Student: The target is SecB, a protein-export chaperone from Enterobacteriaceae. The site is an exposed strand edge with neighbouring loops and a helix.

Target sequence: MHLKLKDNKVDELLITKTQEETELVNRINFTYSSHPVAECDTDFFVKFDFTLTSDRGFKFKLLHDFIFECDEPLDESFWKGSFHKINAPAIAYPYLRAFVSTVLLNAGLESVTLPSINFVEMAKKMDSESEN

Starting 84-residue minibinder: STRTSASRDADGRPDITTDFPENESPYRLAEAFSADYRAASRSDRARVEAEYEAAVRRLPPKDQELVRRALRRRKRRIERELAQ

Modelled complex:
Amino acid sequence: MHLKLKDNKVDELLITKTQEETELVNRINFTYSSHPVAECDTDFFVKFDFTLTSDRGFKFKLLHDFIFECDEPLDESFWKGSFHKINAPAIAYPYLRAFVSTVLLNAGLESVTLPSINFVEMAKKMDSESEN
Amino acid sequence: STRTSASRDADGRPDITTDFPENESPYRLAEAFSADYRAASRSDRARVEAEYEAAVRRLPPKDQELVRRALRRRKRRIERELAQ
């Protein structure tokens, strides 16, 4: 099975000023999920619901979809597997990271270098916490 | 300095949170201040404040006031904790 990042789409982008100050620390929080594409049995998308809270007094909220194409139809085996849970978000996240940096630069806000995320390690952490 | 947690939200979706410093050097300076200020005797706290103000002045100008505010906030927190 071969995944190809086909396209991306921003559903919501909001930047607001905030009075909340973190002590020289930025925070990102995000969730992600994968979904079938209507009337297309080879495509799916990963949706990120992403928030950056900057210690420079702003919050950046982003709903960002990444559309993937597979070289074969997506079946029940695929949806039980890890490609859409780990591989796809791992491919998409660097693009989201670059997009956020670009928007901050063009909005005249203090640029923030988002951290790398190891999606394999995050999956392990979530599995360990569920078993406990 | 970077701290990441992972859990699942109410819908079972992965929920990732990462705290990371705006700039490594100013963050480390503020952490060092907290440690030294907390450990200092009452008579030494003015010296600690002076040492760290000197360190702040060596930072890039764009960071100086931000770090001063962070040090003031940390000082107030430490003083509240020690008063209990």

Tutor: The binder's second strand pairs with that edge, its first strand meets the target helix, and its third helix lies against the loops. All structures and binding changes here are computed, not measured.

Student: Statement: the binder mutations R13T+Y27E+R73N would impair recognition of SecB. True?

Tutor: True, severely, by prediction. In the parent sequence, strand residue Arg13 touches target Ser33, while in the helices Tyr27 covers target Leu24 and Val25 and Arg73 pairs with target Glu21. A charge against those hydrophobic residues may be costly, but no reliable pose emerges to check.

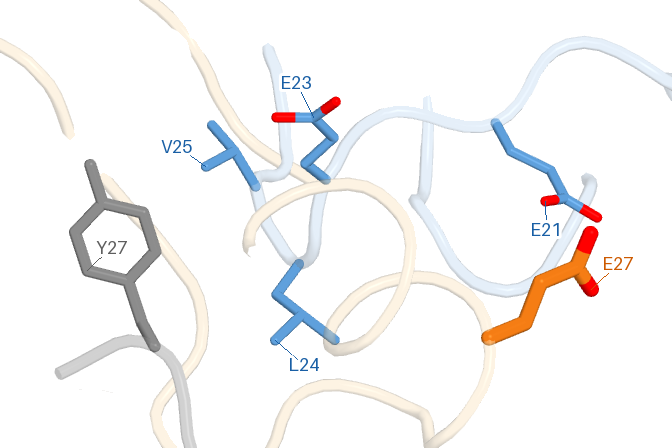
Y27E overlaid on the parent pose near target Leu24 and Val25, with old side chains gray, new ones orange and target residues blue. Only one of the repeated predictions is pictured each time, with dashes for its possible hydrogen bonds; the text counts only contacts that most of the models share.

Student: Judge R8A+K62H+R77H: does binding drop?

Tutor: Yes, it is predicted to drop. First-strand Arg8 and third-helix Lys62 and Arg77 form salt bridges with target Asp127, Glu110 and Glu23, respectively. The new pose is uncertain, but alanine and mostly neutral histidines probably cannot replace those charges.

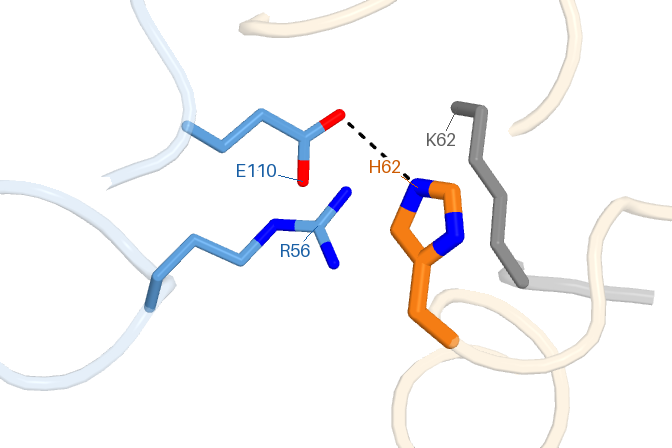
K62H near target Arg56 and Glu110.

Student: Suppose D19W+A30L+R73H were present. Would this be a poorer binder?

Tutor: Yes, far poorer in the model, with no dependable pose. Second-strand Asp19 pairs with target Arg27, and first-helix Ala30 only grazes target Leu24. Larger replacements might crowd the interface, and Arg73's charge also goes.

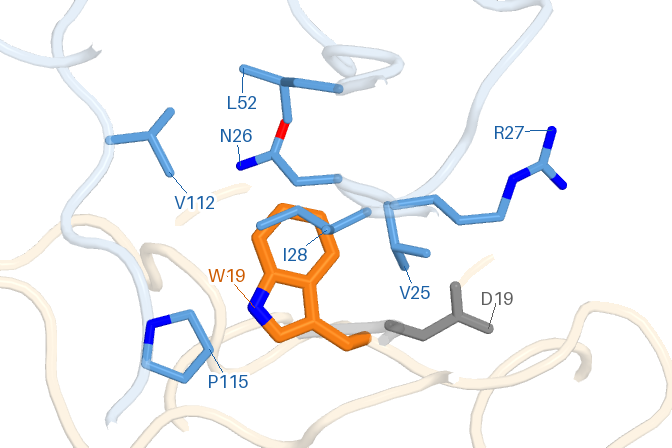
D19W near target Val25 and Arg27.

Student: I'm considering ordering E22R+A70L+R73M. Better or worse than the parent sequence?

Tutor: Much worse, by prediction, and the placement is unresolved. Loop residue Glu22 pairs with target Arg56, which an arginine could repel. Leucine may also be too bulky where third-helix Ala70 meets target Leu24.

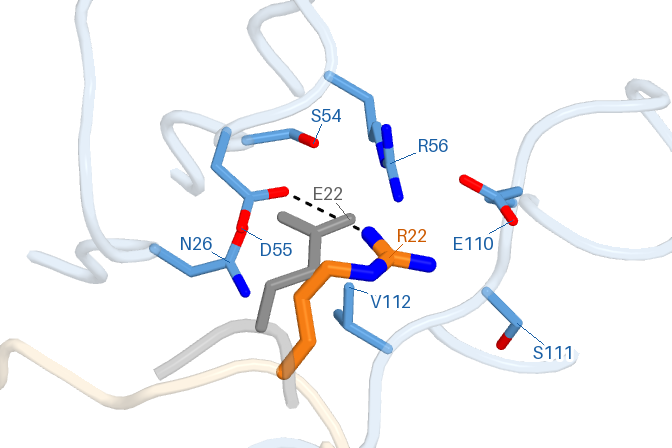
E22R near target Asp55, Arg56 and Glu110.

Student: A6L+I16D+L66Y would impair recognition. True?

Tutor: True; the predicted loss is large, leaving no trustworthy pose. Strand residues Ala6 and Ile16 both touch target Met122, and helical Leu66 rests on target Leu24 and Arg56. Ile16 also meets target Phe30, so aspartate would plausibly bury a charge among hydrophobic groups.

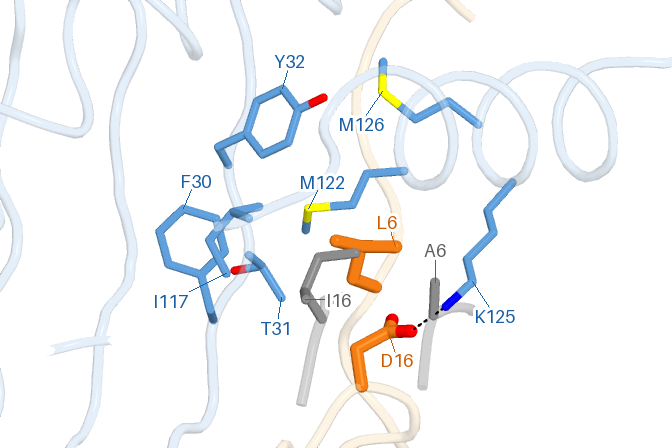
I16D and A6L near target Phe30, Met122 and Met126.

Student: Judge F20I+E22L+A70F: does binding drop?

Tutor: Yes, predicted binding falls sharply. Second-strand Phe20 nestles among target Ile28, Val112, Leu114 and Pro115. Isoleucine may underfill that space, while Leu22 gives up a salt bridge and Phe70 adds bulk. Without a credible pose, these remain guesses.

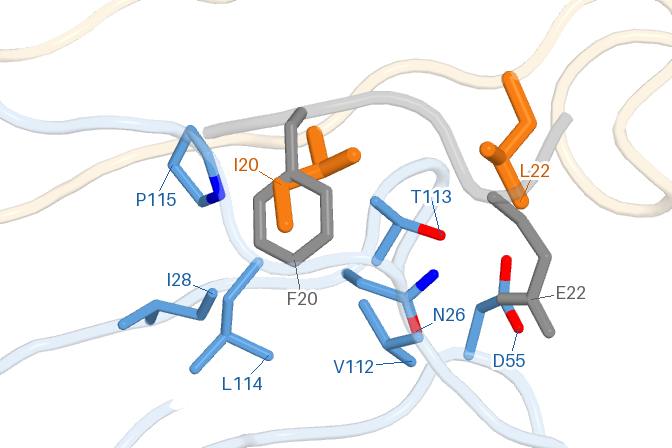
F20I and E22L near target Ile28, Asp55 and Leu114.

Student: With D19L+E22Q+R73L, would it become a poorer binder?

Tutor: No, a better one in the model, and this becomes the parent sequence. Leu19 and Leu73 trade salt bridges for packing against target Arg27 and Glu21. Glu22 sat near target Asp55 and Glu110, whereas neutral Gln22 hydrogen-bonds to target Asn26, Glu110 and the Ser111 backbone. Relieved repulsion may help, though no mutation is isolated.

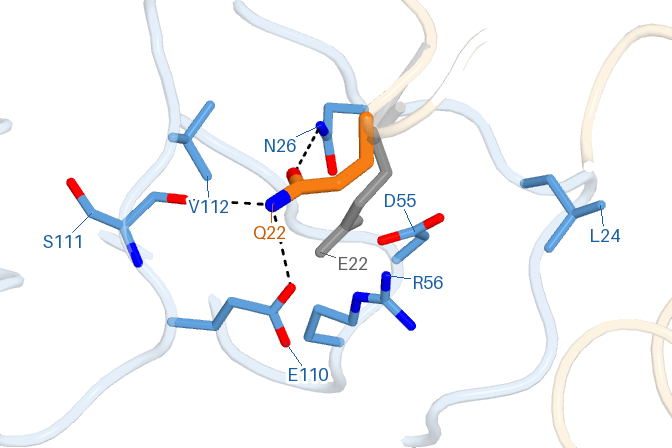
E22Q near target Asn26, Glu110 and Ser111.

Student: Would A6P+I16V+K75R bind better or worse?

Tutor: Far worse, the prediction says, with no settled pose. Proline lacks a backbone NH and could disrupt the first strand where Ala6 meets target Met122 and Met126. Val16 trims a packing side chain, and helical Lys75 has no consistent contact to lose.

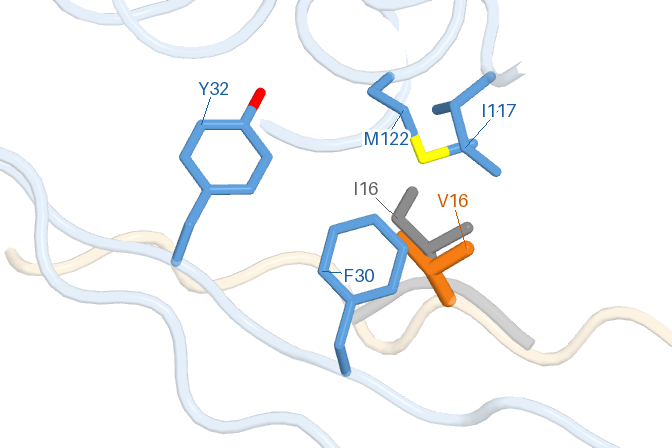
I16V near target Phe30 and Met122.

Student: R8M+L19Q+F20H would impair recognition. True?

Tutor: True, greatly, as modelled. No convincing pose remains, but glutamine and histidine put polar groups where Leu19 covers target Val25 and Phe20 fills its hydrophobic pocket, probably a poor match. Arg8's contact with target Met126 changes hands too.

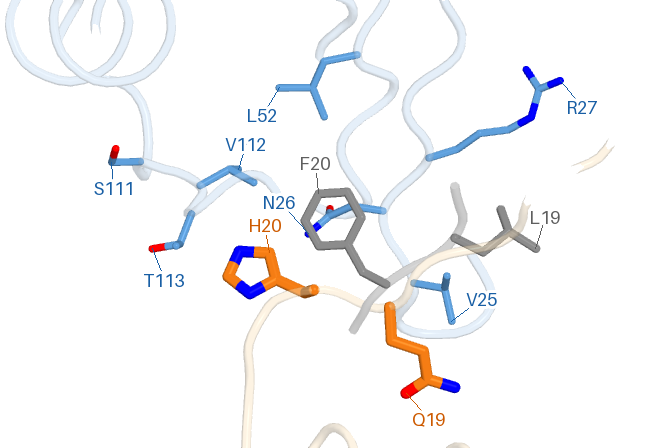
F20H and L19Q overlaid on the parent pose near target Val25, Arg27 and Val112.

Student: Judge D15H+I16V+R74M: does binding drop?

Tutor: Yes, computed binding drops. On the second strand, His15 loses aspartate's hydrogen bond to target Asn29, while Val16 still meets target Phe30 and Met122. Helical Met74 swaps a salt bridge with target Glu23 for contact with Leu24. Binder Thr4 also leaves the target helix, and no single cause stands out.

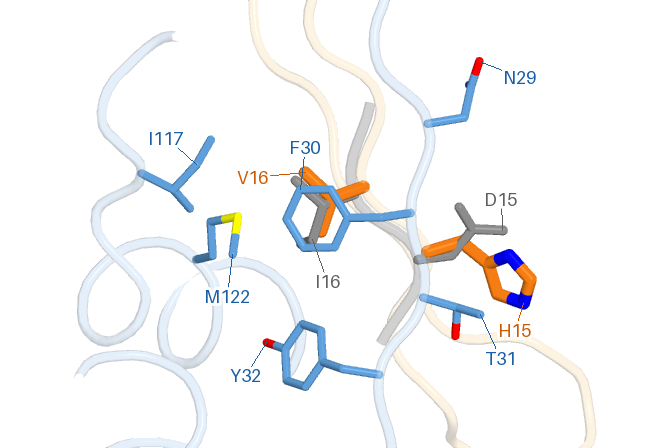
I16V and D15H near target Asn29, Phe30 and Thr31.

Student: Suppose D15H+P26H+R74M instead. A poorer binder?

Tutor: No, a predicted better one, which becomes the parent sequence. His15 keeps contact with target Thr31, Met74 lies against target Glu23, and binder Gln22 gains contact with target Arg56. First-helix His26, like the proline, only brushes target Leu24. Compared with the previous variant, keeping Ile16 or adding His26 tips the balance, but the contacts don't clearly explain why.

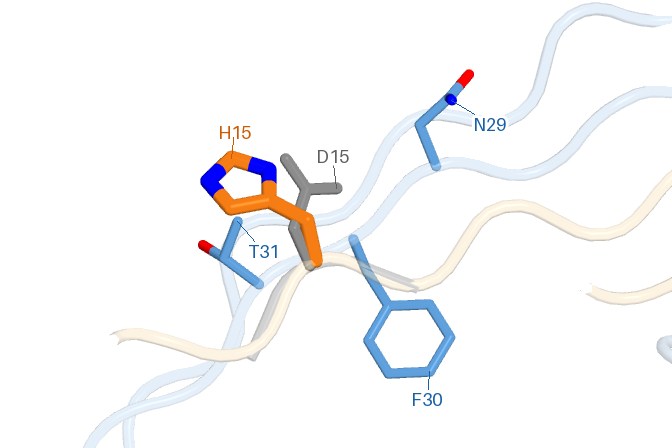
D15H near target Asn29 and Thr31.

Student: If I order P14N+L19A+H26V, should I expect better or worse binding?

Tutor: Expect much worse. Second-strand Asn14 adds hydrogen bonding to the target Tyr32 backbone and Val26 settles against target Leu24, but Ala19 no longer reaches target Val25. Binder Arg13, Thr17 and Met74 also lose contacts, perhaps outweighing the gains.

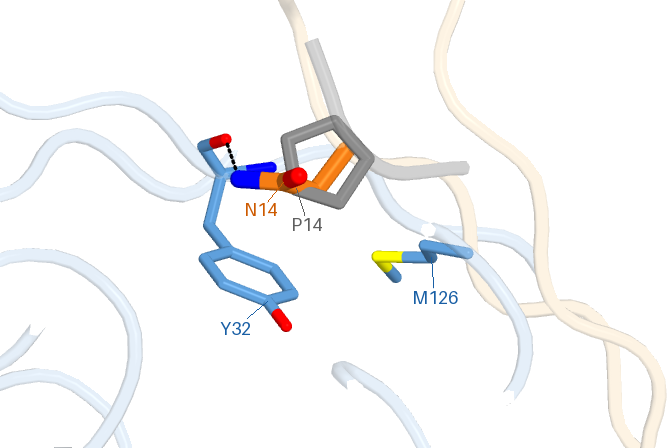
P14N near target Tyr32 and Met126.

Student: A6K+T18N+L73R would impair recognition. True?

Tutor: True, heavily, by prediction, with the pose in doubt. Second-strand Thr18 sits against target Ile28 and Pro115, which probably suit polar asparagine poorly. Lys6 brings charge toward the target methionines, and Arg73 restores the starting residue near target Glu21.

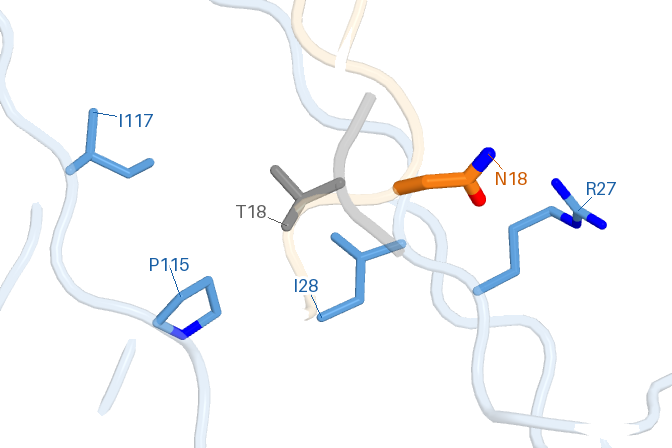
T18N near target Ile28, Pro115 and Ile117.

Student: Judge R8Q+T17V+R77S: does binding drop?

Tutor: Yes, steeply in the model, and no firm pose results. Valine lacks the hydroxyl of second-strand Thr17, which hydrogen-bonds to target Asn29. Removing the salt bridges to target Asp127 and Glu23 probably compounds the loss.

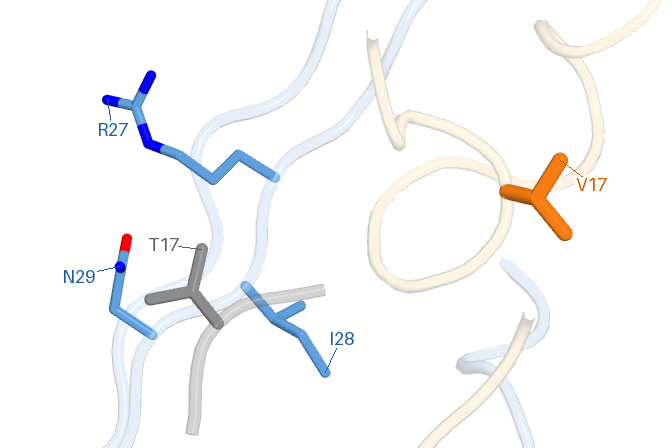
T17V overlaid on the parent pose near target Arg27 and Asn29.

Student: Would I16V+T18I+A70G make a poorer binder?

Tutor: No, it is predicted to bind better and becomes the parent sequence. Ile18 keeps threonine's contacts and also reaches target Ile117, plausibly filling that hydrophobic patch more fully. Val16 retains its partners, and Gly70 largely withdraws from target Leu24. The credit can't be divided among them.

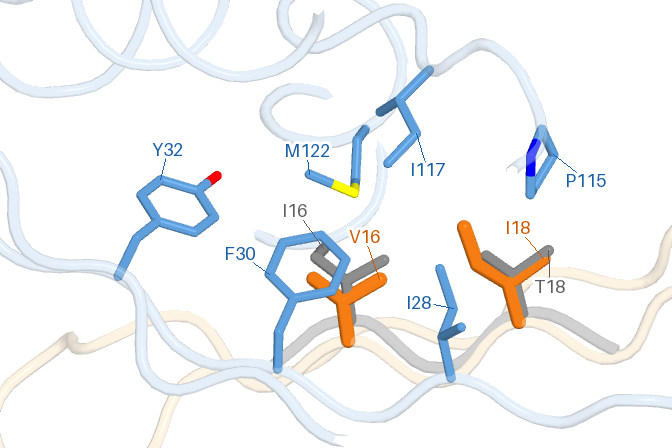
T18I and I16V near target Ile28, Phe30 and Ile117.

Student: Is I18A+L19I+F20D a better or worse one to order?

Tutor: Far worse, by prediction, with no reliable placement. Alanine shrinks Ile18's hydrophobic surface, and aspartate would put charge into Phe20's pocket. Either could undermine the strand, obscuring any effect of Ile19 beside target Arg27.

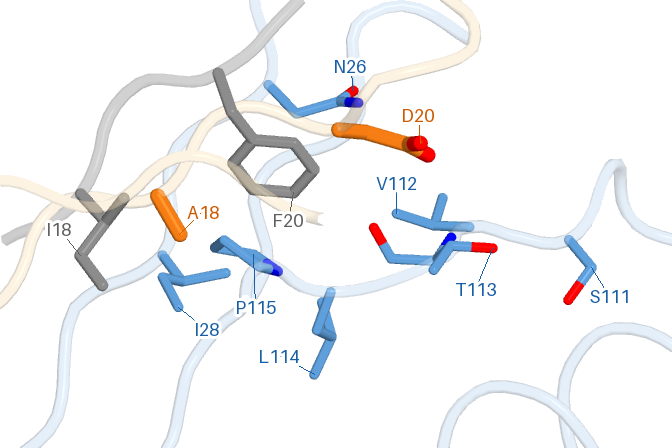
F20D and I18A overlaid on the parent pose near target Ile28, Leu114 and Pro115.

Student: L19F+L66K+R76I would impair recognition. True?

Tutor: True, modelled recognition weakens. Lys66 loses leucine's packing on target Leu24 and brings positive charge beside target Arg56, a likely penalty. Phe19 adds contact with target Val25, while helical Ile76 gives up only a marginal touch on target Glu21.

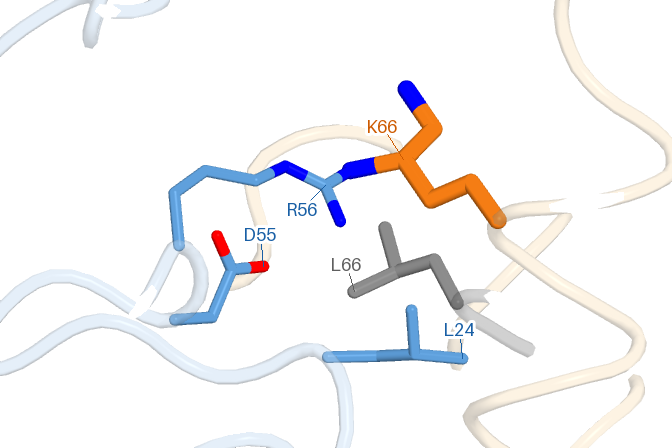
L66K near target Leu24 and Arg56.

Student: Judge A6K+V16T+Q22Y: does binding drop?

Tutor: Yes, the predicted drop is large. Tyr22 bonds to target Glu110 but forfeits glutamine's hydrogen bonds to Asn26 and Ser111. Thr16 stops packing on target Phe30. Lys6 shifts from the target methionines to Lys125 and Glu129, and binder Arg8 loses its salt bridge, suggesting a displaced first strand.

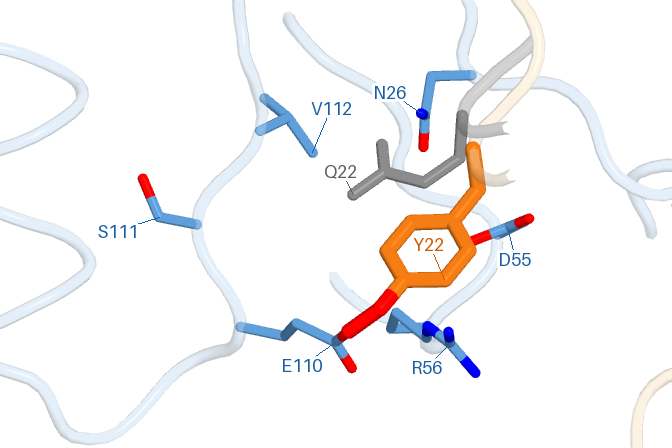
Q22Y near target Asn26, Arg56 and Glu110.

Student: Suppose R13Q+F20L+M74E were present. A poorer binder?

Tutor: Yes, much poorer, as computed. Leu20 keeps its backbone bond but no longer reaches target Val112 or Leu114, suggesting an underfilled pocket. Glu74 leaves target Glu23, possibly repelled, and Gln13 moves from target Ser33 to Thr31.

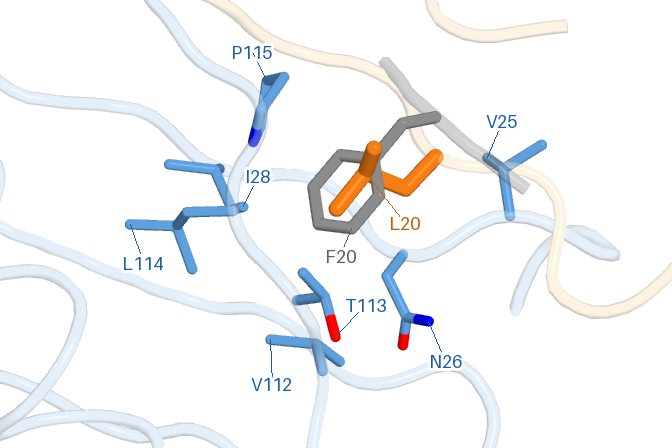
F20L near target Ile28, Val112 and Leu114.

Student: Which design comes out best overall?

Tutor: The one carrying D15H+I16V+T18I+D19L+E22Q+P26H+A70G+R73L+R74M. It has a confidently modelled interface and is predicted to bind far better than the start.

Its sequence: STRTSASRDADGRPHVTILFPQNESHYRLAEAFSADYRAASRSDRARVEAEYEAAVRRLPPKDQELVRRGLRLMKRRIERELAQ

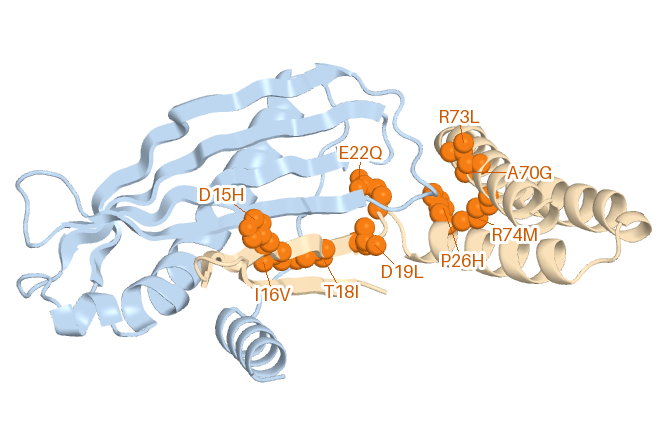
The final complex, with the target pale blue, the binder pale orange and side chains changed from the start as orange spheres.

Student: So what does SecB want from a binder?

Tutor: The predictions favor a strand whose positions 16, 18 and 20 pair with the backbone of target Phe30, Ile28 and Asn26 and carry hydrophobic side chains: valine or isoleucine, then isoleucine, then phenylalanine. Every variant replacing Phe20 fares far worse.

They also favor binder Thr17 for hydrogen bonding, Leu19 against target Arg27, and neutral, polar Gln22 among the charged loops. Around these sit small Ala6 by the target methionines, Leu66 on target Leu24, Leu73 and Met74 along the target glutamates, and Arg8 and Arg77 facing target Asp127 and Glu23.

They disfavor polar groups in the hydrophobic patches, positive charge near target Arg56, and bulk at binder positions 6 and 70. Since the mutations come in groups, each of these preferences is an inference.